# Substitutions in a minibinder against a DUF4325 protein

The starting design is a helical minibinder of 80 residues that lies across loops and neighbouring helices of its target, a DUF4325 domain-containing protein from Burkholderiales. Every structure here is predicted, and every verdict on binding is computed from those structures rather than measured.

Target sequence, possibly one domain of the protein: MISIARDFSLSPAARYRKEGPNSGQRFREELLYPPLAAGQKVIVNLDGAVGYGSSFLEEAFGGLIRSGLTLDELESRLTIESKLATYKNRVWRYIRSAAALARPRG

Starting design: SPGFLADLKEFSDKELKDYIKVAIENIRGAVFSFRKNGYNKEMRKLLIEIIESVIKFVEGLTKKQIKELKKQLKLAKEKN

Predicted complex (target, then binder):
């Protein structure tokens, strides 16, 4: 289990590393992508941080698709835990939107 | 200001009420842990900025919720 508040930052913010130290890009590259790419099941707990911006969540989770993981892999390997259903729903919306942009028209 | 504040404007009334409740619980927990375990200087500054931003920018806070957040802000500012 990865707790963003405990294992990464109480204040995750921004999309890219160049914008700050607690970006969605850094979280994805350092904590989230490696175990998922290795085929491990990963639970991400969103509780404890005060809030999440769309740029952080979209880069961290939508970026998994852009890094080469498939929607099927993420649906089987990734679990999101959150007391706020809004953030869990936004994470999966970003993943599915990124997957839709990656698919050929068919 | 943190980007999550702008995104709150897209929340429904129910989503925002749920957010406020959980955010206050998270802030109380963070302040308690900071005072017990001694966060570094950067973490203390960040916690203060987060609390101030919630008080200033989050719509729909009740008077009781504002009072609780101001209490937490004072506790986070105390040196220990």
């Amino acid at each position: 289990m990865i707790s963003i508040a405990r294992d990464f930052s109480l204040s995750p913010a921004a999309r890219y590393r160049k914008e700050g130290p607690n970006s969605g890009q850094r979280f994805r590259e350092e904590l989230l992508y490696p175990p998922l790419a290795a085929g491990q099941k990963v639970i991400v707990n969103l509780d404890g941080a005060v809030g999440y911006g769309s740029s952080f969540l979209e880069e961290a989770f939508g970026g998994l698709i852009r890094s080469g993981l498939t929607l099927d892999e993420l649906e089987s390997r990734l679990t999101i835990e959150s007391k706020l259903a809004t953030y869990k729903n936004r994470v999966w919306r970003y993943i599915r939107s990124a997957a839709a942009l990656a698919r050929p028209r068919g | 200001s943190p980007g999550f504040l702008a995104d709150l404007k897209e929340f429904s009334d129910k989503e925002l009420k749920d957010y406020i409740k959980v955010a206050i619980e998270n802030i109380r927990g963070a302040v308690f842990s900071f005072r017990k375990n001694g966060y570094n200087k950067e973490m203390r500054k960040l916690l203060i900025e987060i609390i101030e931003s919630v008080i200033k920018f989050v719509e729909g806070l009740t008077k009781k919720q504002i009072k609780e957040l101001k209490k937490q802000l004072k506790l986070a500012k105390e040196k220990n």

In the binder's first helix, F4 rests on the target loop at V50, G51 and Y52, D7 hydrogen-bonds to target S54, and E10 forms a salt bridge with target R90. Binder F11, in the following loop, lies against a target helix. The second helix runs past target T86, L84, V50, A49 and G48, while the third reaches target L10, S11 and V50.

Each step makes one or more substitutions in the template, meaning the best design so far, and is compared with it. Substitutions always refer to the binder.

## Step 1: D18I

D18, in helix 2, only grazes target L84. What happens when it becomes isoleucine?

Prediction: The modelled interface deteriorates, and the template keeps D18. The variant has no reliable placement on the target. So marginal a contact explains little, though a charged group may suit this edge position better than a hydrophobic one.

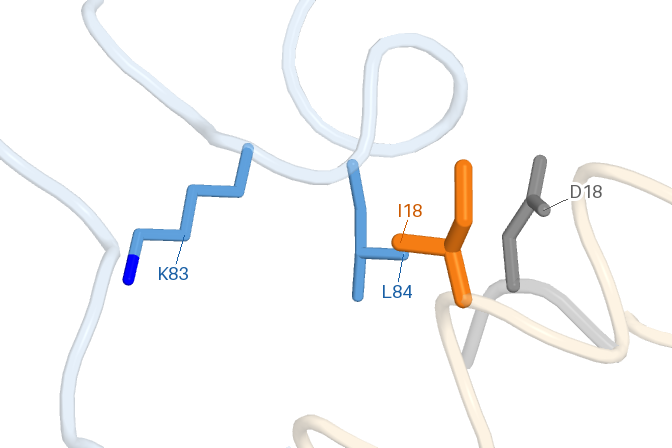
D18I beside target K83 and L84, with the old side chain in gray, the new one in orange and target residues in blue. The close-ups each come from a single predicted structure, whose polar contacts are dashed; the text follows the consensus of the predictions, so the two can differ.

## Step 2: V22K

V22, in helix 2, rests against target L84. How does lysine fare there?

Prediction: Predicted binding is much weaker, so valine stays. No dependable bound arrangement emerges. Lysine probably brings a charge into a partly buried, nonpolar contact, where shedding its surrounding water is costly.

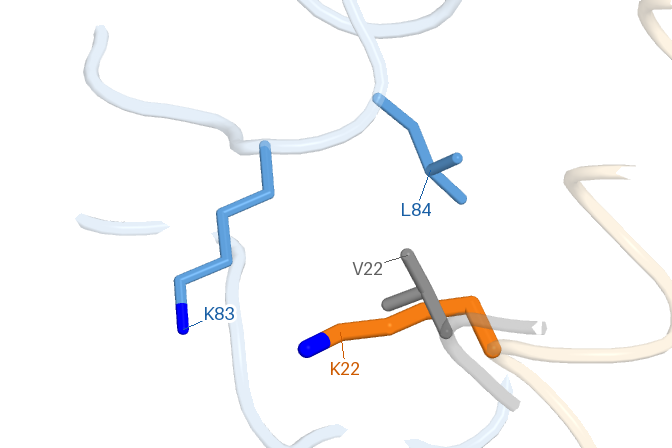
V22K with target K83 and L84.

## Step 3: D7Y+F11L+V54I

D7 touches target G53 and hydrogen-bonds to the backbone and side chain of target S54. F11 lies on target T86, Y87 and R90, and V54 in helix 3 brushes target V50. What comes of replacing all three?

Prediction: The combination is predicted to be very harmful and is discarded. The binder's position becomes uncertain. Tyrosine cannot reproduce aspartate's compact hydrogen bonding, and leucine lacks a ring, but this step cannot apportion the blame.

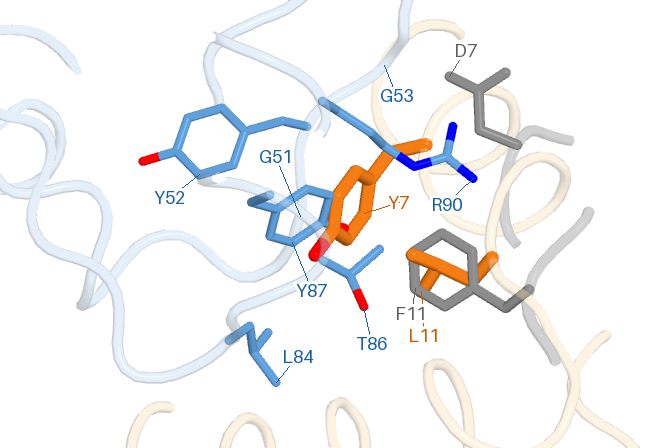
D7Y and F11L laid onto the earlier design's pose, near target residues including G53, T86, Y87 and R90.

## Step 4: S33I

S33, in helix 2, has no lasting contact with the target. Does isoleucine change anything?

Prediction: The substitution is predicted to be harmless but brings no gain, and it is not kept. I33 also finds no steady partner, so its added hydrophobic surface presumably goes unused.

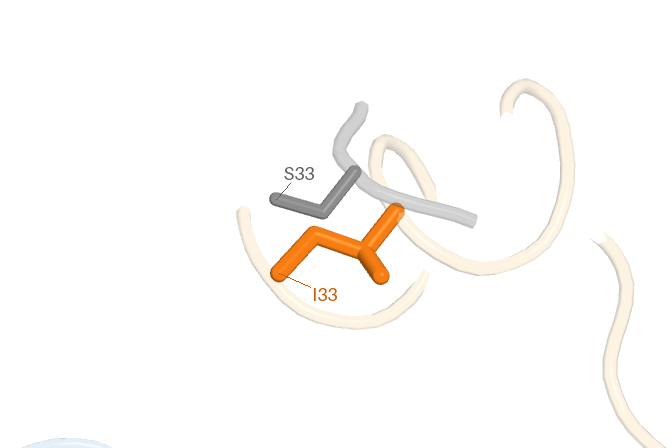
S33I, with no target residue near enough to draw.

## Step 5: I27V+L46A+I50V

Binder I27 and I50 both touch target V50, and binder L46 touches target S11. What does shortening these side chains do?

Prediction: The modelled interface holds about level, and the template is unchanged. V27 and A46 lose steady contact, while the binder's new valine at position 50 still meets target V50. The lost contacts appear to contribute little.

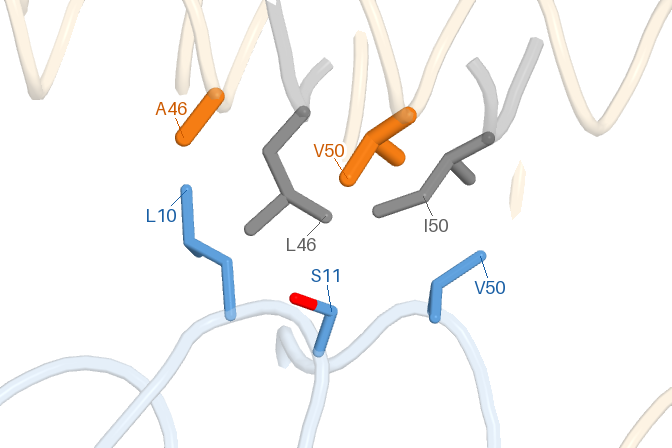
I50V and L46A with target L10, S11 and V50.

## Step 6: F11L

The ring of F11 sits against target T86, Y87 and R90. How does leucine do as the only substitution?

Prediction: The modelled interface deteriorates sharply, and F11 is retained. The complex can no longer be modelled with confidence. Hydrophobicity alone seems insufficient here: a broad, flat ring probably covers this helix surface as a branched chain cannot. This loss could by itself account for step 3.

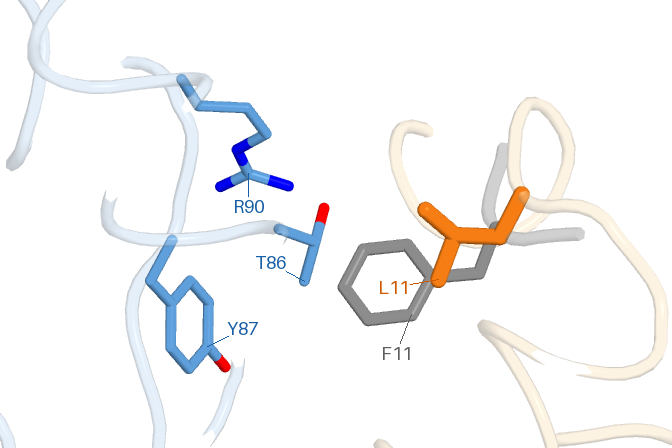
F11L with target T86, Y87 and R90.

## Step 7: F11H+Y19L+V22I

F11 covers target T86, Y87 and R90. Y19 hydrogen-bonds to the backbone of target V50 and touches both that residue and target L84, which V22 also meets. What follows from changing them together?

Prediction: Predicted binding is far weaker, and none of the three is adopted. The variant finds no convincing pose. A smaller, more polar ring at 11 and the loss of the ring at 19 are plausible causes, though neither is tested alone.

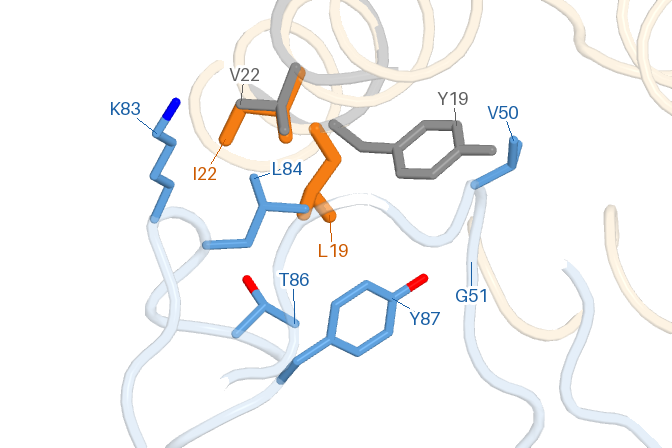
Y19L and V22I laid onto the earlier design's pose, near target residues including V50, L84 and Y87.

## Step 8: A23T+Y39R+K70E

A23 in helix 2 just reaches target V50, while Y39 in a loop and K70 in helix 4 make no steady contact. How does this set fare?

Prediction: The set is predicted to be harmful and is dropped. Its docking is uncertain. Threonine might crowd target V50, or the altered charges might affect the binder itself, but these effects cannot be separated.

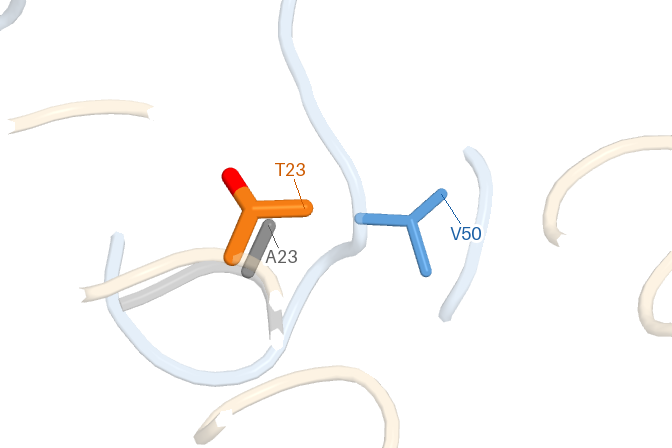
A23T with target V50.

## Step 9: L46Q

Binder L46, in helix 3, leans on target S11. What if it becomes a polar glutamine?

Prediction: Predicted binding is about the same, and leucine remains. Q46 hydrogen-bonds to target S11, apparently an even trade for the packing. Together with step 5, this suggests a tolerant position.

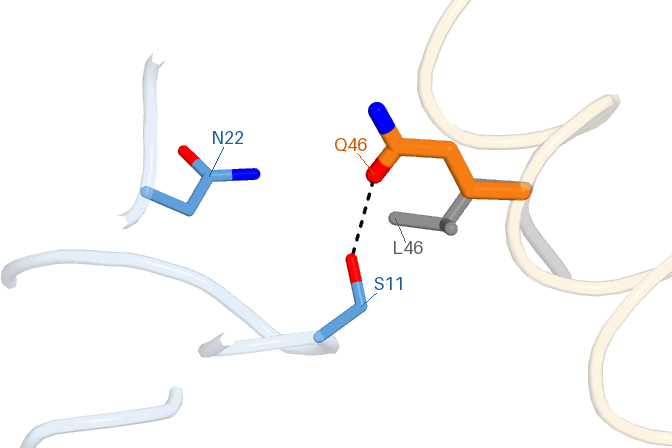
L46Q with target S11 and N22.

## Step 10: Y19W

Y19, in helix 2, contacts target V50 and L84 and hydrogen-bonds to the V50 backbone. What does tryptophan do in its place?

Prediction: The modelled interface improves, and Y19W enters the template. W19 still touches target V50 and L84 and gives up the backbone bond, but it now lies against target Y87 and hydrogen-bonds to it. Binder N26 also gains packing with target A49. The larger ring probably bridges the target's loops and helix more fully.

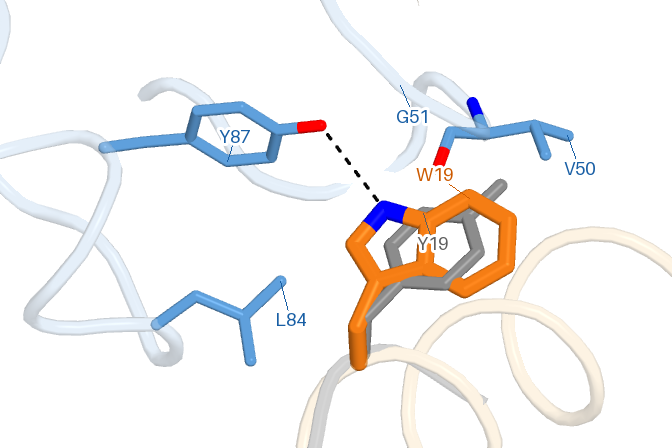
Y19W with target V50, G51, L84 and Y87.

## Step 11: V22W

V22, a helical turn from W19, contacts only target L84. What is the effect of tryptophan here?

Prediction: Predicted binding is much stronger, and V22W is carried forward. W22 hydrogen-bonds to target D47 and nestles among target V50, G51, Y52, K83, L84 and Y87. The indole seems to fill a hollow that valine leaves open, offering both a wide nonpolar face and a hydrogen-bond donor. The gain comes despite losing E10's salt bridge to target R90 and E15's hydrogen bond to target T86.

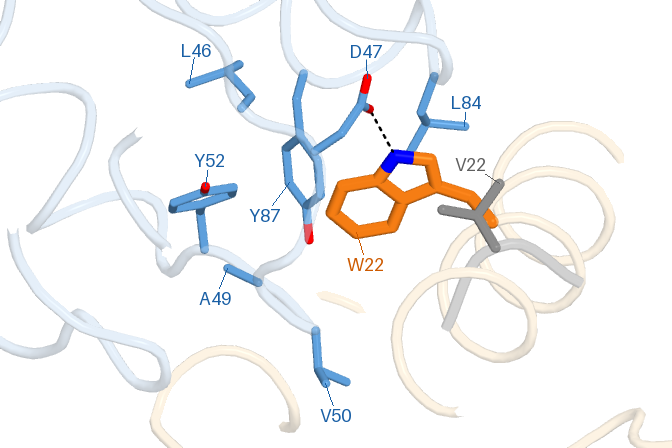
V22W among target residues including D47, V50, Y52, L84 and Y87.

## Step 12: Y39R

The loop residue Y39 has no regular partner on the target. What happens with arginine, this time on its own?

Prediction: The substitution is predicted to be very harmful, so Y39 stays. R39 makes no steady contact either, yet the interface shifts. F11 loses target Y87, and W22 and I27 lose target V50, while binder W22, L46 and S53 gain packing with target D47, L10 and V50, respectively. No direct contact explains the result; tyrosine may help hold the binder's helices in position.

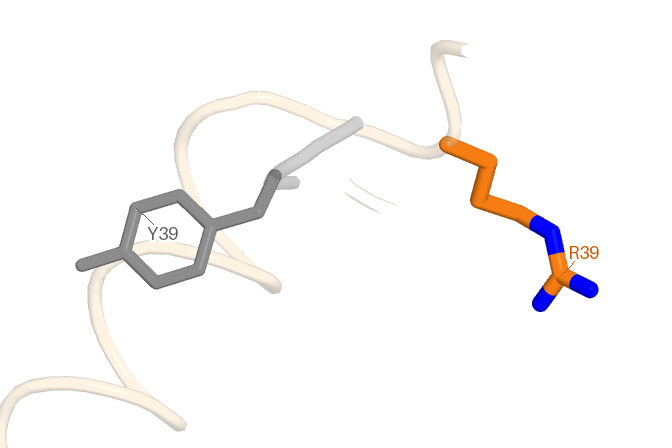
Y39R, with the old binder laid onto the new pose and no target residue close enough to draw.

## Step 13: F32Y+V54I+A76V

F32 in helix 2 and A76 in helix 4 lack steady target contacts, and binder V54 only skims target V50. What do slightly larger side chains bring?

Prediction: The trio is predicted to be helpful, and all three join the template. None of the new residues touches the target consistently. Binder L46 gains target L10, and W22 loses target V50. These contacts do not explain the gain, which might reflect better packing within the binder and cannot be credited to any one substitution.

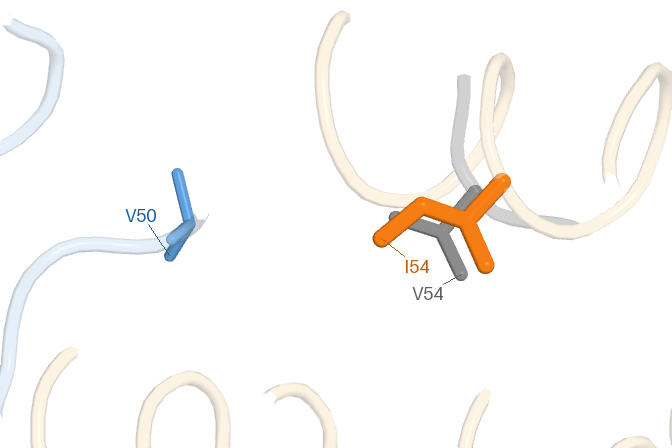
V54I with target V50.

## Step 14: F4D+E10H+E15L

F4 covers target V50, G51 and Y52, E10 now hardly reaches target R90, and E15 rests on target T86. How does the design respond to replacing them?

Prediction: The modelled interface deteriorates severely, and the template stands. No trustworthy pose remains. F4D is a reasonable suspect, since it puts a small charged group where a ring covers a largely nonpolar loop, but the other substitutions may contribute.

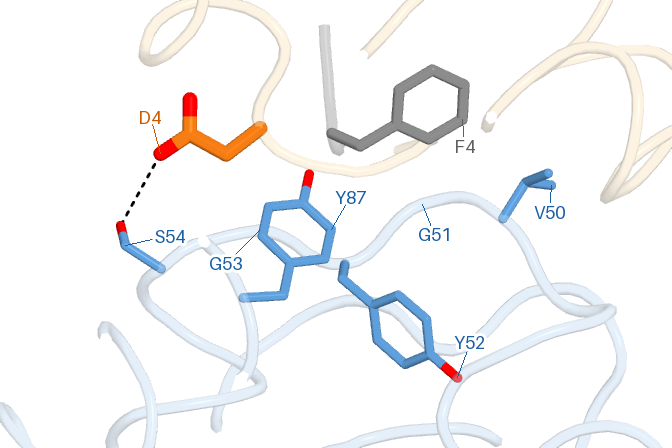
F4D near target residues including V50, G51 and Y52.

## Step 15: N26I

N26, in helix 2, sits against target G48 and A49 and hydrogen-bonds to their backbone. What happens with isoleucine, similar in size but nonpolar?

Prediction: Predicted binding is far weaker, and N26 is kept. I26 touches target G48, A49 and V50 without those hydrogen bonds. W22 regains target V50 but loses target G51 and Y52, and binder A30 loses target L10. The amide probably both satisfies the loop's polar backbone and keeps helix 2 aligned.

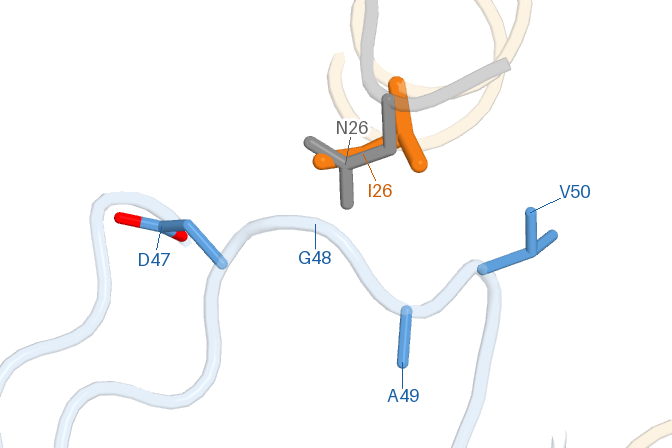
N26I with target D47, G48, A49 and V50.

## Step 16: K17R

K17, in helix 2, makes no persistent target contact. Does arginine behave differently?

Prediction: The modelled interface is essentially unchanged, and lysine stays. R17 keeps the positive charge and likewise has no steady partner, which probably explains the indifference.

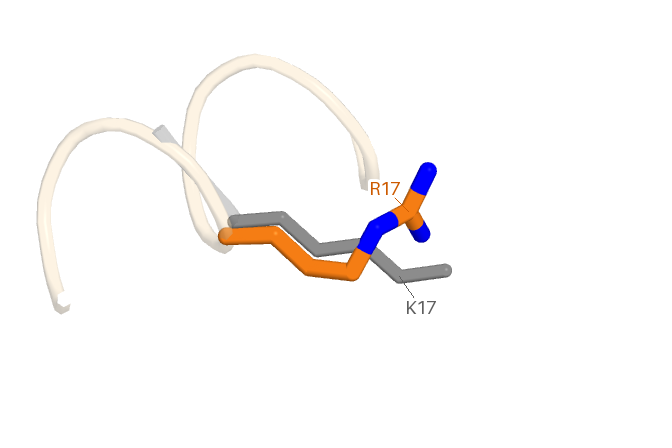
K17R, with no target residue within drawing range.

## Step 17: D18W

D18 lies next to W19 and makes only glancing contact with target L84. What does tryptophan do at this position?

Prediction: This substitution is predicted to be harmful and is left out. Despite its size, W18 still only grazes target L84. As with isoleucine in step 1, the binder seems to give up a useful polar residue for hydrophobic surface that the target does not bury.

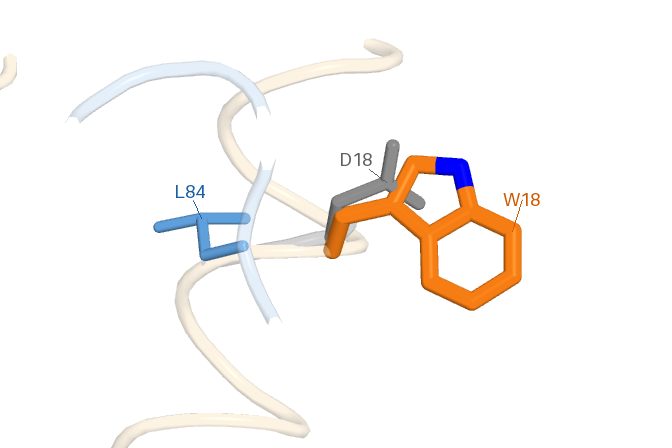
D18W with target L84.

## Step 18: N26E+L46F+I50K

N26 bonds to the backbone of target G48 and A49, binder L46 touches target L10 and S11, and binder I50 meets target V50. What is the result of changing all three?

Prediction: The modelled interface deteriorates greatly, and the set is rejected. E26 keeps a backbone bond to target G48 but presses its negative charge close to target D47. F46 and K50 retain their predecessors' partners. F4 loses target V50, F11 loses target Y87, and W22 trades target Y52 for V50. Charge repulsion is a likely contributor, although lysine against a nonpolar valine may also cost something.

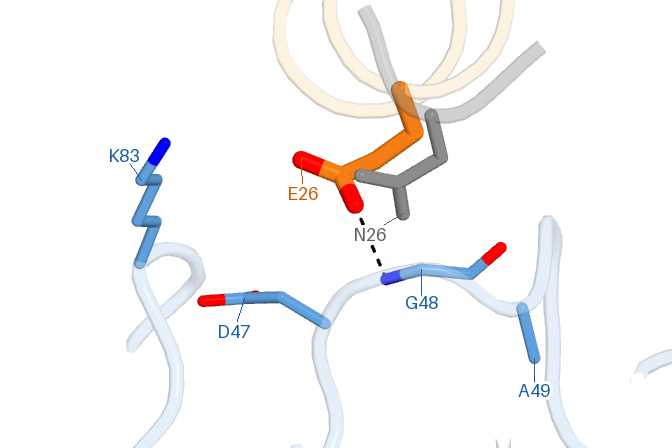
N26E with target D47, G48, A49 and K83.

## Step 19: W22T

W22 hydrogen-bonds to target D47 and contacts target G51, Y52, K83, L84 and Y87. How does threonine compare?

Prediction: Predicted binding is much weaker, so W22 remains. The variant cannot be placed reliably. Threonine is probably too short to fill the hollow, and its hydroxyl may be poorly suited to the nonpolar surroundings.

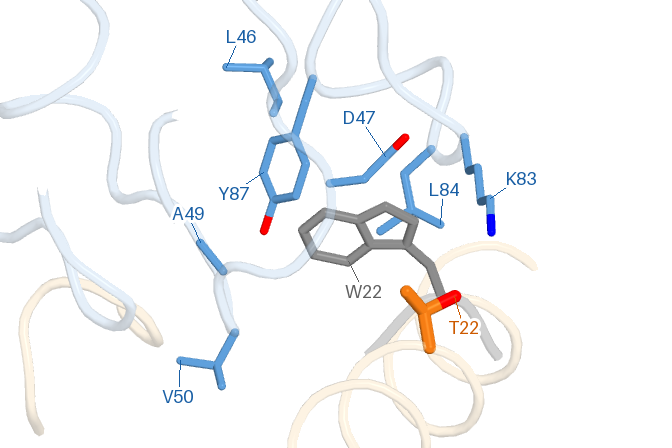
W22T among target residues including D47, K83, L84 and Y87.

## The resulting design

The best design is the template from step 13, carrying Y19W+V22W+F32Y+V54I+A76V. Its interface is modelled with confidence, and its predicted binding is much stronger than that of the starting design.

Final sequence: SPGFLADLKEFSDKELKDWIKWAIENIRGAVYSFRKNGYNKEMRKLLIEIIESIIKFVEGLTKKQIKELKKQLKLVKEKN

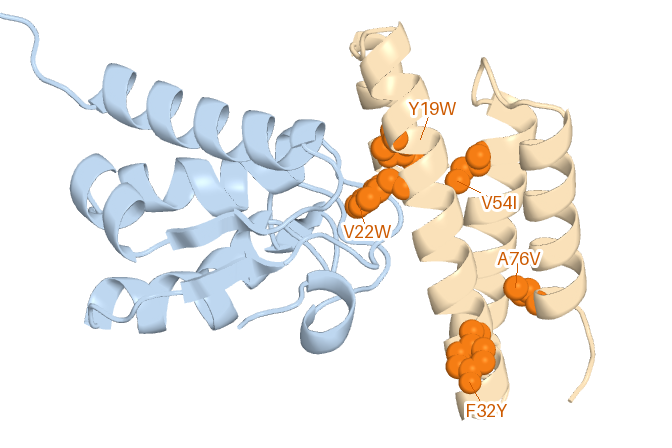
The whole final complex, with the target in pale blue, the binder in pale orange and side chains that differ from the start as orange spheres.

## What this target wants from a binder

The predictions favor large aromatic side chains around target L84 and Y87. Tryptophan at binder position 22 brings the largest gain, reaching the target loop from D47 to Y52 as well. Tryptophan at 19 adds packing and a hydrogen bond with target Y87, and position 11 strongly prefers phenylalanine to leucine.

Against the backbone of target G48 and A49, the predictions favor a neutral hydrogen-bonding side chain, asparagine, at position 26. Binder F4 on the target loop and D7 at target S54 also look worth preserving, although each is changed only alongside other residues. Outside the main contacts, Y39 is preferred to arginine, and Y32, I54 and V76 help as a group. Binder positions 17, 33 and 46 tolerate the single substitutions tried, and 27 and 50 accept valine.

The models argue against lysine or threonine at 22, a nonpolar side chain at 26, hydrophobic replacements for D18 and, less certainly, a negative charge beside target D47. At the interface, they favor added bulk where the target can enclose it, with polar groups kept where the target's backbone needs a partner.